Researcher: The target is a CBS domain-containing protein, with this sequence: MKVKDLPPGRLHSVDPRTSLADVARLMRRQDADSVAVMSEGRLVGIVTERDLVRAIADGVNPQQTGAEVIMSADPATVTADEDVDVVAVKMMALGIRHLPVVDDKGSPIGLLSAGDLIAVLERGRG

The starting minibinder is: MKYSKELREILEELEENVEKLDEESKIQFIELFKGRFEYGYTDEQKLESAKKNMRKLLEEIKRLAQ

A model of the two together, with the target as the first chain:
Amino acid sequence: MKVKDLPPGRLHSVDPRTSLADVARLMRRQDADSVAVMSEGRLVGIVTERDLVRAIADGVNPQQTGAEVIMSADPATVTADEDVDVVAVKMMALGIRHLPVVDDKGSPIGLLSAGDLIAVLERGRG
Amino acid sequence: MKYSKELREILEELEENVEKLDEESKIQFIELFKGRFEYGYTDEQKLESAKKNMRKLLEEIKRLAQ
């Protein structure tokens, strides 16, 4: 089974200077647990709910801090042609729960979560 | 994300061994993935421990691939 065979996850994006408060509002409005950080049409980072919780715990000012300050820069990605089992290995090996999906030009076209993969892998078992 | 040469080599070996799993071993692989997702993950895993974690994962996957 390939990534392209999965339902597309919605990709929400912000600018690098978008405040953490606005990122959190976007996540709440869209029921999203992560967002892509895009600069000049390029994926430059990812911010997750866990990143926001950590930033607050560390005393970061969410109104005055941009997404670029706390994002995971230059994130690992996958393509639509990759095997789902290999993607799961990448998540386990890297200790990450979210992987942006990119096209052959490196442009983000979606987002996979570990939960998405669990659901698919369990169906493939049957 | 940028990997050292050693981490890239371990990841490649992991991918090769996952491809060898038969259907029964894939069941155990899925349970391993679920366990790491539910209990063991943070999005902030430190790079200094990544090599050790990847080596442990490789041994688990090799055992399943026998």

Modeller: All structures and outcomes here are model predictions, so experiments might show something different.

Researcher: What does E44T+L57I do to the binder?

Modeller: It scores below the starting design, which remains the incumbent. Leu57 lay against the target's Met92 and Ala93, while Glu44 only grazed target Arg54. Beta-branched residues may suit these helical positions less well, but the variant has no reliable pose to show which change matters.

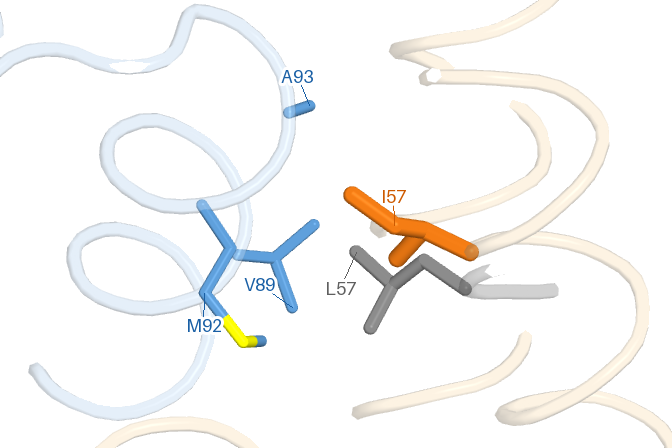
L57I near target Val89, Met92 and Ala93, with the old side chain gray, the new one orange and target residues blue. These views use one predicted model apiece and draw its polar contacts as dashes; the text goes by what most predictions agree on, which may be fewer bonds.

Researcher: And L11F+I30Y+L57F?

Modeller: Predicted binding is reduced. Leu11 met target Lys90, Ile30 met target Leu121 and Arg125, and Leu57 met target Met92 and Ala93. Three aromatic rings may crowd those sites, though the model cannot place the variant with confidence.

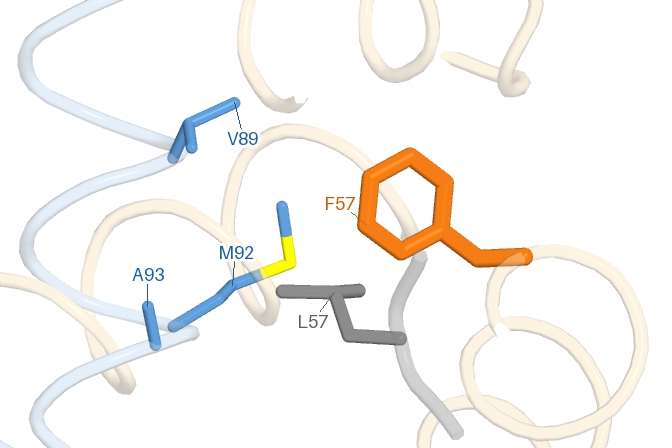
L57F, overlaid on the earlier pose, beside target Val89, Met92 and Ala93.

Researcher: What about E15Y alone?

Modeller: It comes out behind in the prediction, with an uncertain pose. Glu15 rested on target Val86, near Lys90. Tyrosine adds bulk and removes a negative charge that plausibly complements that lysine.

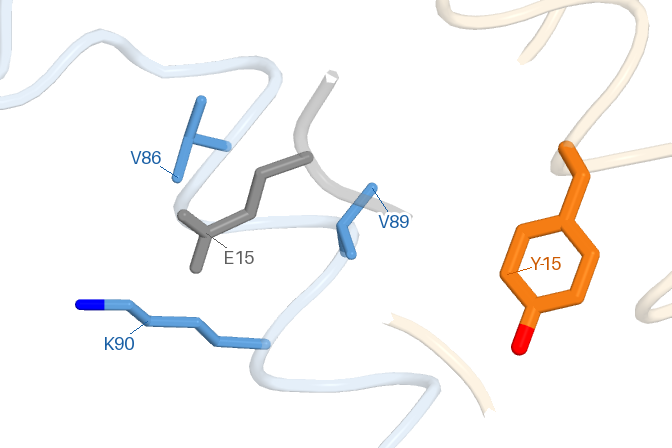
E15Y, overlaid on the earlier pose, beside target Val86, Val89 and Lys90.

Researcher: How does Y41M fare?

Modeller: The variant is less likely to bind, by the model, and finds no dependable pose. Tyr41, in a binder loop, covered target Met91, Met92 and Gly95 through Arg97, and hydrogen-bonded to the Met92 backbone. Methionine offers neither ring nor hydroxyl, which probably explains the loss.

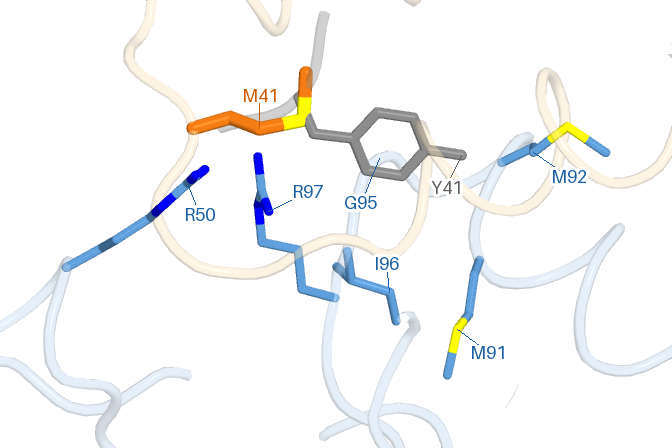
Y41M, overlaid on the earlier pose, with target Arg50, Met91, Met92, Gly95, Ile96 and Arg97.

Researcher: What happens with E19K+R36F?

Modeller: The modelled interface improves, making this the incumbent. Lys19 settles against target Val86, which Glu19 hardly reached. Phe36 touches target Met92 as Arg36 did, but an uncharged ring may suit that greasy surface better. Binder Phe37 trades target Ile118 for Met91, and Tyr41 rests less on Met92. Neither change can be credited alone.

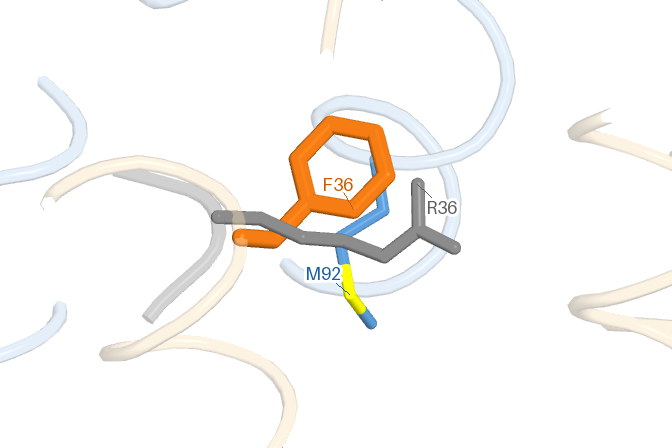
R36F beside target Met92.

Researcher: With those carried forward, what about V18Y+T42L?

Modeller: It scores below the incumbent. Val18 fitted against target Asp85, Val86 and Val89, where tyrosine may be too large. Thr42 only brushed target Gly95 and Arg97. Without a trustworthy pose, crowding remains a guess.

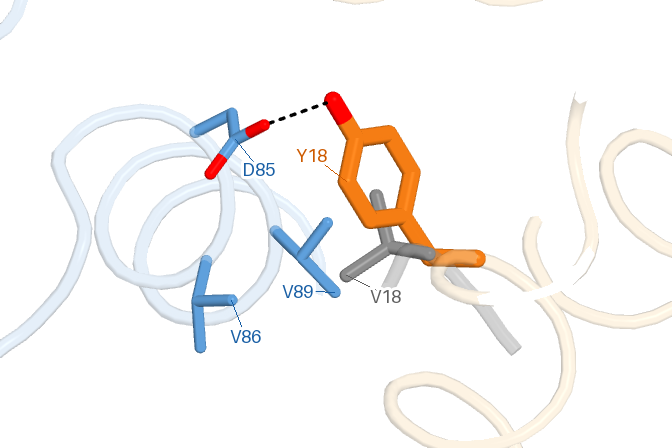
V18Y beside target Asp85, Val86 and Val89.

Researcher: And L11Y+F36Y+T42D?

Modeller: This comes out behind in the prediction. Tyr11 and Tyr36 keep their predecessors' contacts with target Lys90 and Met92, respectively, while Asp42 makes no lasting contact. Binder Val18 loses target Asp85 and Lys19 loses target Val86, suggesting that the first helix sits less snugly.

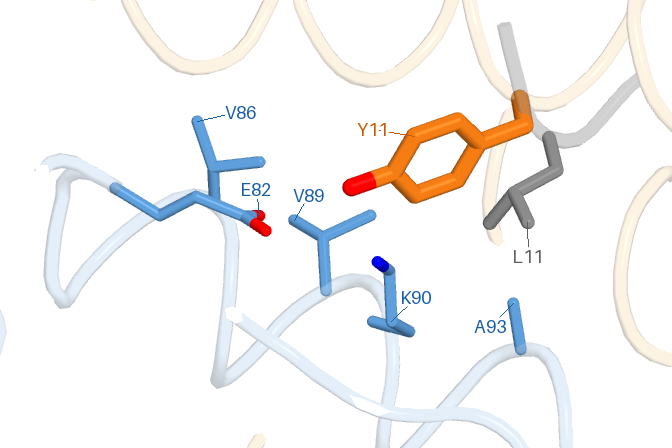
L11Y among target Glu82, Val86, Val89, Lys90 and Ala93.

Researcher: What does E44D do?

Modeller: Predicted binding is essentially unchanged, and the incumbent stays. Glu44 forms a salt bridge with target Arg54 in the incumbent, and the shorter aspartate gives it up. That pairing apparently contributes little.

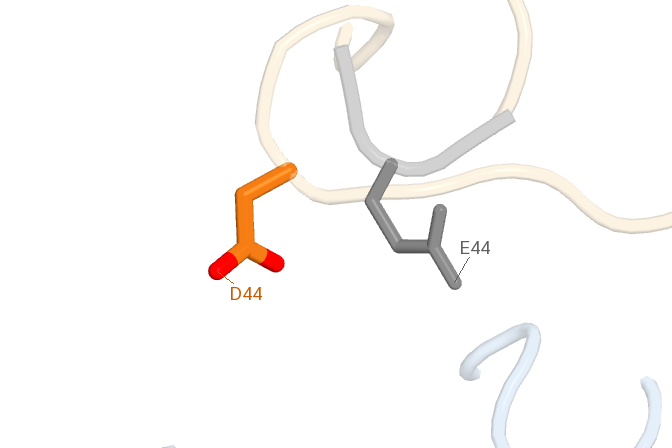
E44D, with the old binder overlaid on the new pose and no target residue near enough to draw.

Researcher: How about F29L+F33Y?

Modeller: It scores far below the incumbent and has no reliable pose. Phe29 lay across target Asp85, Ala88, Val89 and Met92. Phe33 nestled among target Ala88, Met91, Met92, Ala114, Leu117 and Ile118. Leucine covers less surface, and tyrosine would bring a hydroxyl into a nonpolar pocket, so either could be costly.

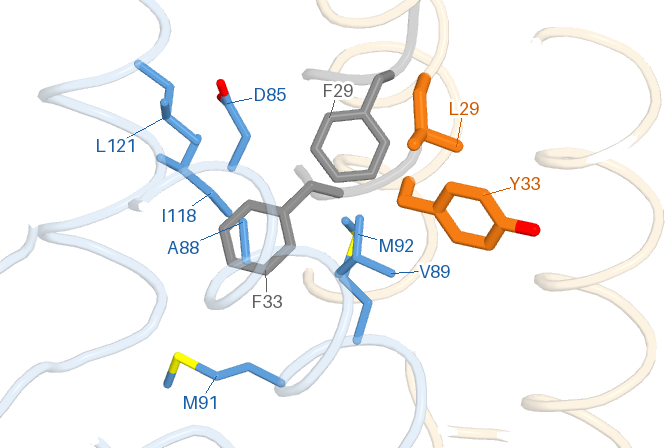
F29L and F33Y with target Asp85, Ala88, Val89, Met91, Met92, Ile118 and Leu121.

Researcher: What about F37V?

Modeller: Predicted binding is greatly improved, and this becomes the incumbent. Phe37 touched target Met91, Ile96, Arg97 and Ala114. Val37 keeps Ala114, reaches Ile118 and makes a backbone hydrogen bond to Arg97. Binder Phe36 takes over Met91 and Ile96 and also bonds to Arg97 through its backbone. The smaller residue seems to let its neighbour settle in, outweighing contacts lost by binder Leu11 and Phe29.

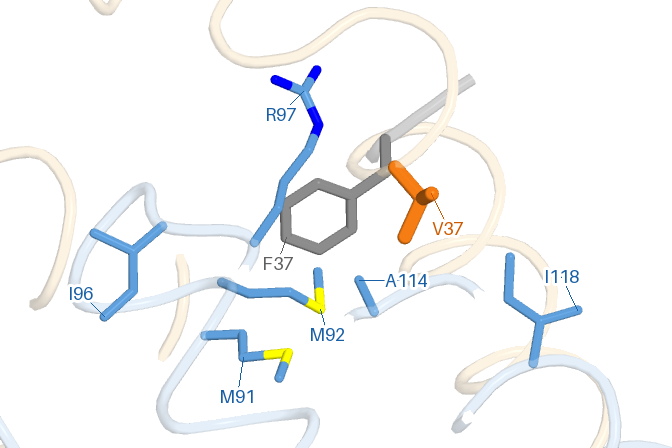
F37V with target Met91, Met92, Ile96, Arg97, Ala114 and Ile118.

Researcher: What comes of M1F+L32P?

Modeller: The modelled interface deteriorates sharply. Met1 skimmed target Ala76, and Phe1 holds no steady contact. Pro32 scarcely reaches target Met92, where Leu32 rested. Proline probably distorts the second helix, since binder Phe29 also loses target Ala88 and Val89.

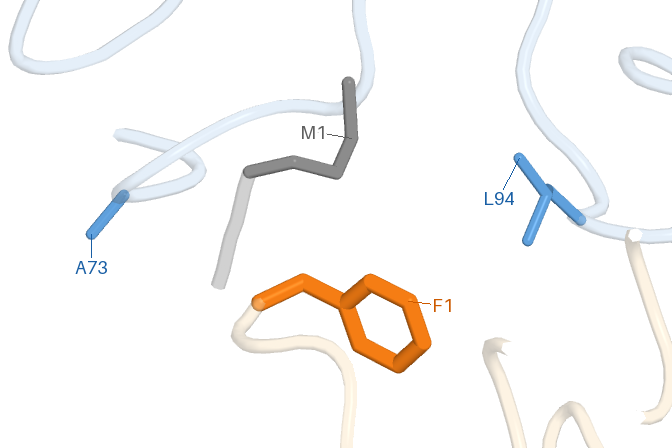
M1F near target Ala73 and Leu94, with the old binder overlaid on the new pose.

Researcher: And L11M+K26R?

Modeller: The pair scores above the incumbent and replaces it. Flexible Met11 lies along target Lys90, Ala93 and Leu94, which Leu11 only grazed. Arg26 keeps the lysine's salt bridge to target Asp85, sits closer against it and adds a hydrogen bond to the backbone of target Leu121. Either longer reach could help.

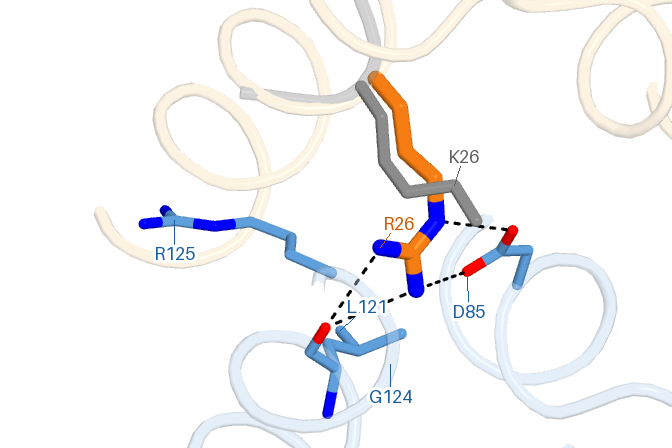
K26R with target Asp85, Leu121, Gly124 and Arg125.

Researcher: What does F33L+Y41F do?

Modeller: It is much less likely to bind, by the model. Leu33 retains target Ala88, Met92 and Ile118 but loses Met91, Ala114, Leu117 and Leu121. Phe41 still touches target Gly95 but lacks the tyrosine's hydrogen bonds to the backbone of Met92, Ala93 and Gly95. An underfilled pocket and a missing hydroxyl may both count.

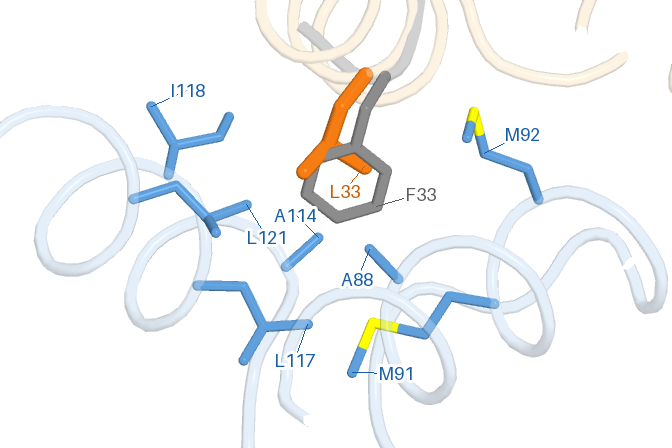
F33L among target Ala88, Met91, Met92, Ala114, Leu117, Ile118 and Leu121.

Researcher: How does F33Q+L57W fare?

Modeller: It falls far behind in the prediction, with no settled pose. Polar glutamine is probably a poor match for the pocket Phe33 filled, and tryptophan may be too bulky for Leu57's place against target Met92 and Ala93.

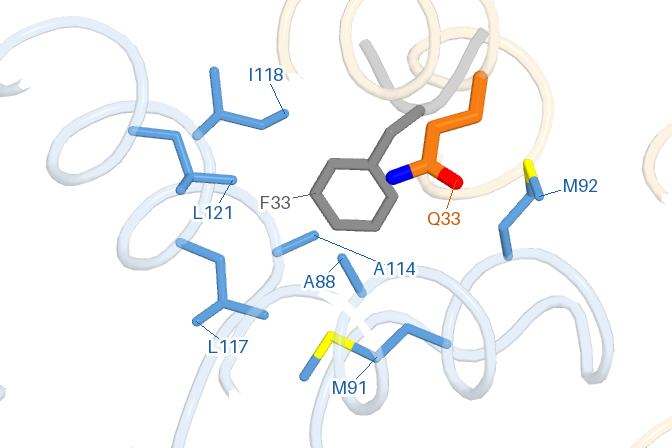
F33Q among target Ala88, Met91, Met92, Ala114, Leu117, Ile118 and Leu121.

Researcher: What about Y3L+S25G+I30V?

Modeller: Predicted binding is improved, so this is the new incumbent. Leu3 has less contact with target Leu94 than Tyr3 had, position 25 stays clear of the target, and Val30 keeps the isoleucine's contact with target Leu121. Binder Phe29 picks up target Asp85, but the contacts do not really explain the gain.

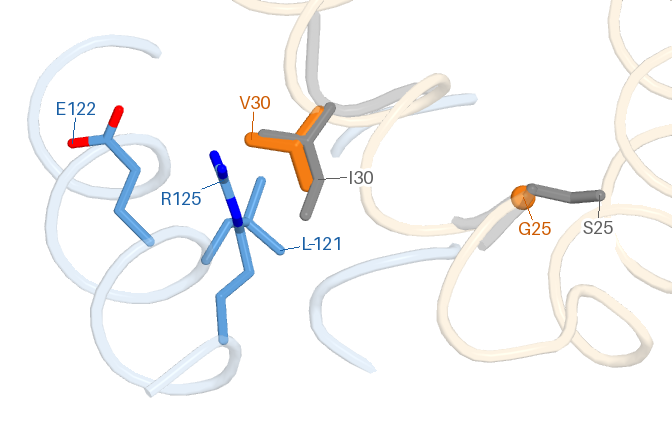
I30V and S25G, with target Leu121, Glu122 and Arg125.

Researcher: And I27V+F33W?

Modeller: It scores below the incumbent. Val27 leans on target Arg125, which Ile27 barely reached. Trp33 keeps most of the phenylalanine's contacts but loses target Ile118, as does binder Lys34. The larger ring may nudge the helix out of place.

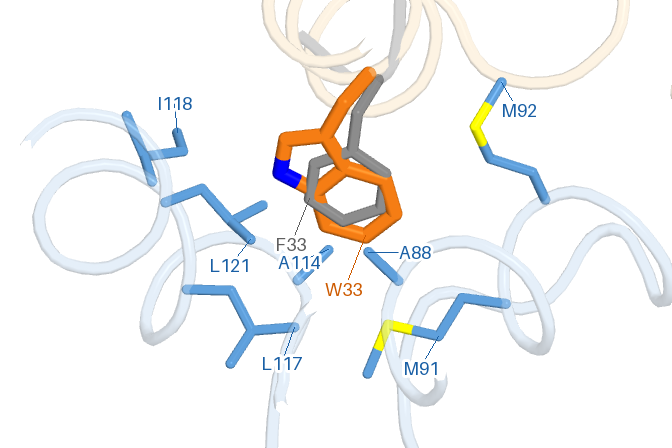
F33W among target Ala88, Met91, Met92, Ala114, Leu117, Ile118 and Leu121.

Researcher: Which design is best overall?

Modeller: The incumbent, carrying Y3L+L11M+E19K+S25G+K26R+I30V+R36F+F37V, scores far above the start and has a confidently predicted interface. Its sequence is: MKLSKELREIMEELEENVKKLDEEGRIQFVELFKGFVEYGYTDEQKLESAKKNMRKLLEEIKRLAQ

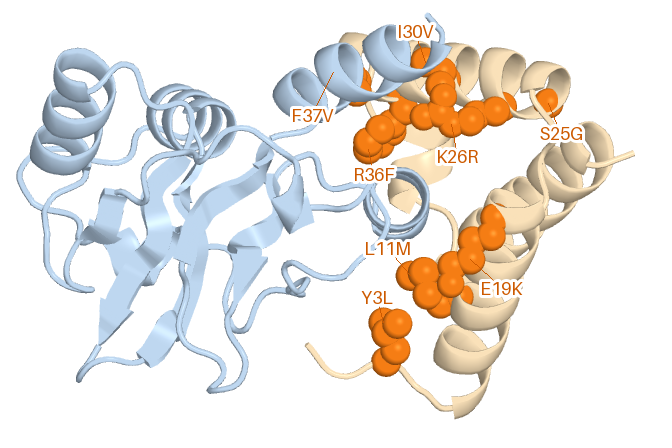
The final complex, with the target pale blue, the binder pale orange and changed side chains as orange spheres.

Researcher: What does this target want from a binder?

Modeller: The predictions favor phenylalanine at binder position 33, filling the nonpolar pocket between the target helices bearing Met91 and Ile118. Every replacement scored lower, though each came with another change. Around it, they favor Phe29 over target Ala88 and Val89, Phe36 against target Met92, and a small Val37, the clearest single gain.

Polar anchors come from binder Tyr41, bonding to the target backbone, and Arg26, pairing with target Asp85. Along the target's Val86 to Leu94 stretch, the predictions favor flexible Met11, acidic Glu15, compact Val18 and Leu57. They argue against aromatic bulk at those four positions, proline in the second helix and losing Tyr41, although only the changes at 15 and 41 appear in isolation.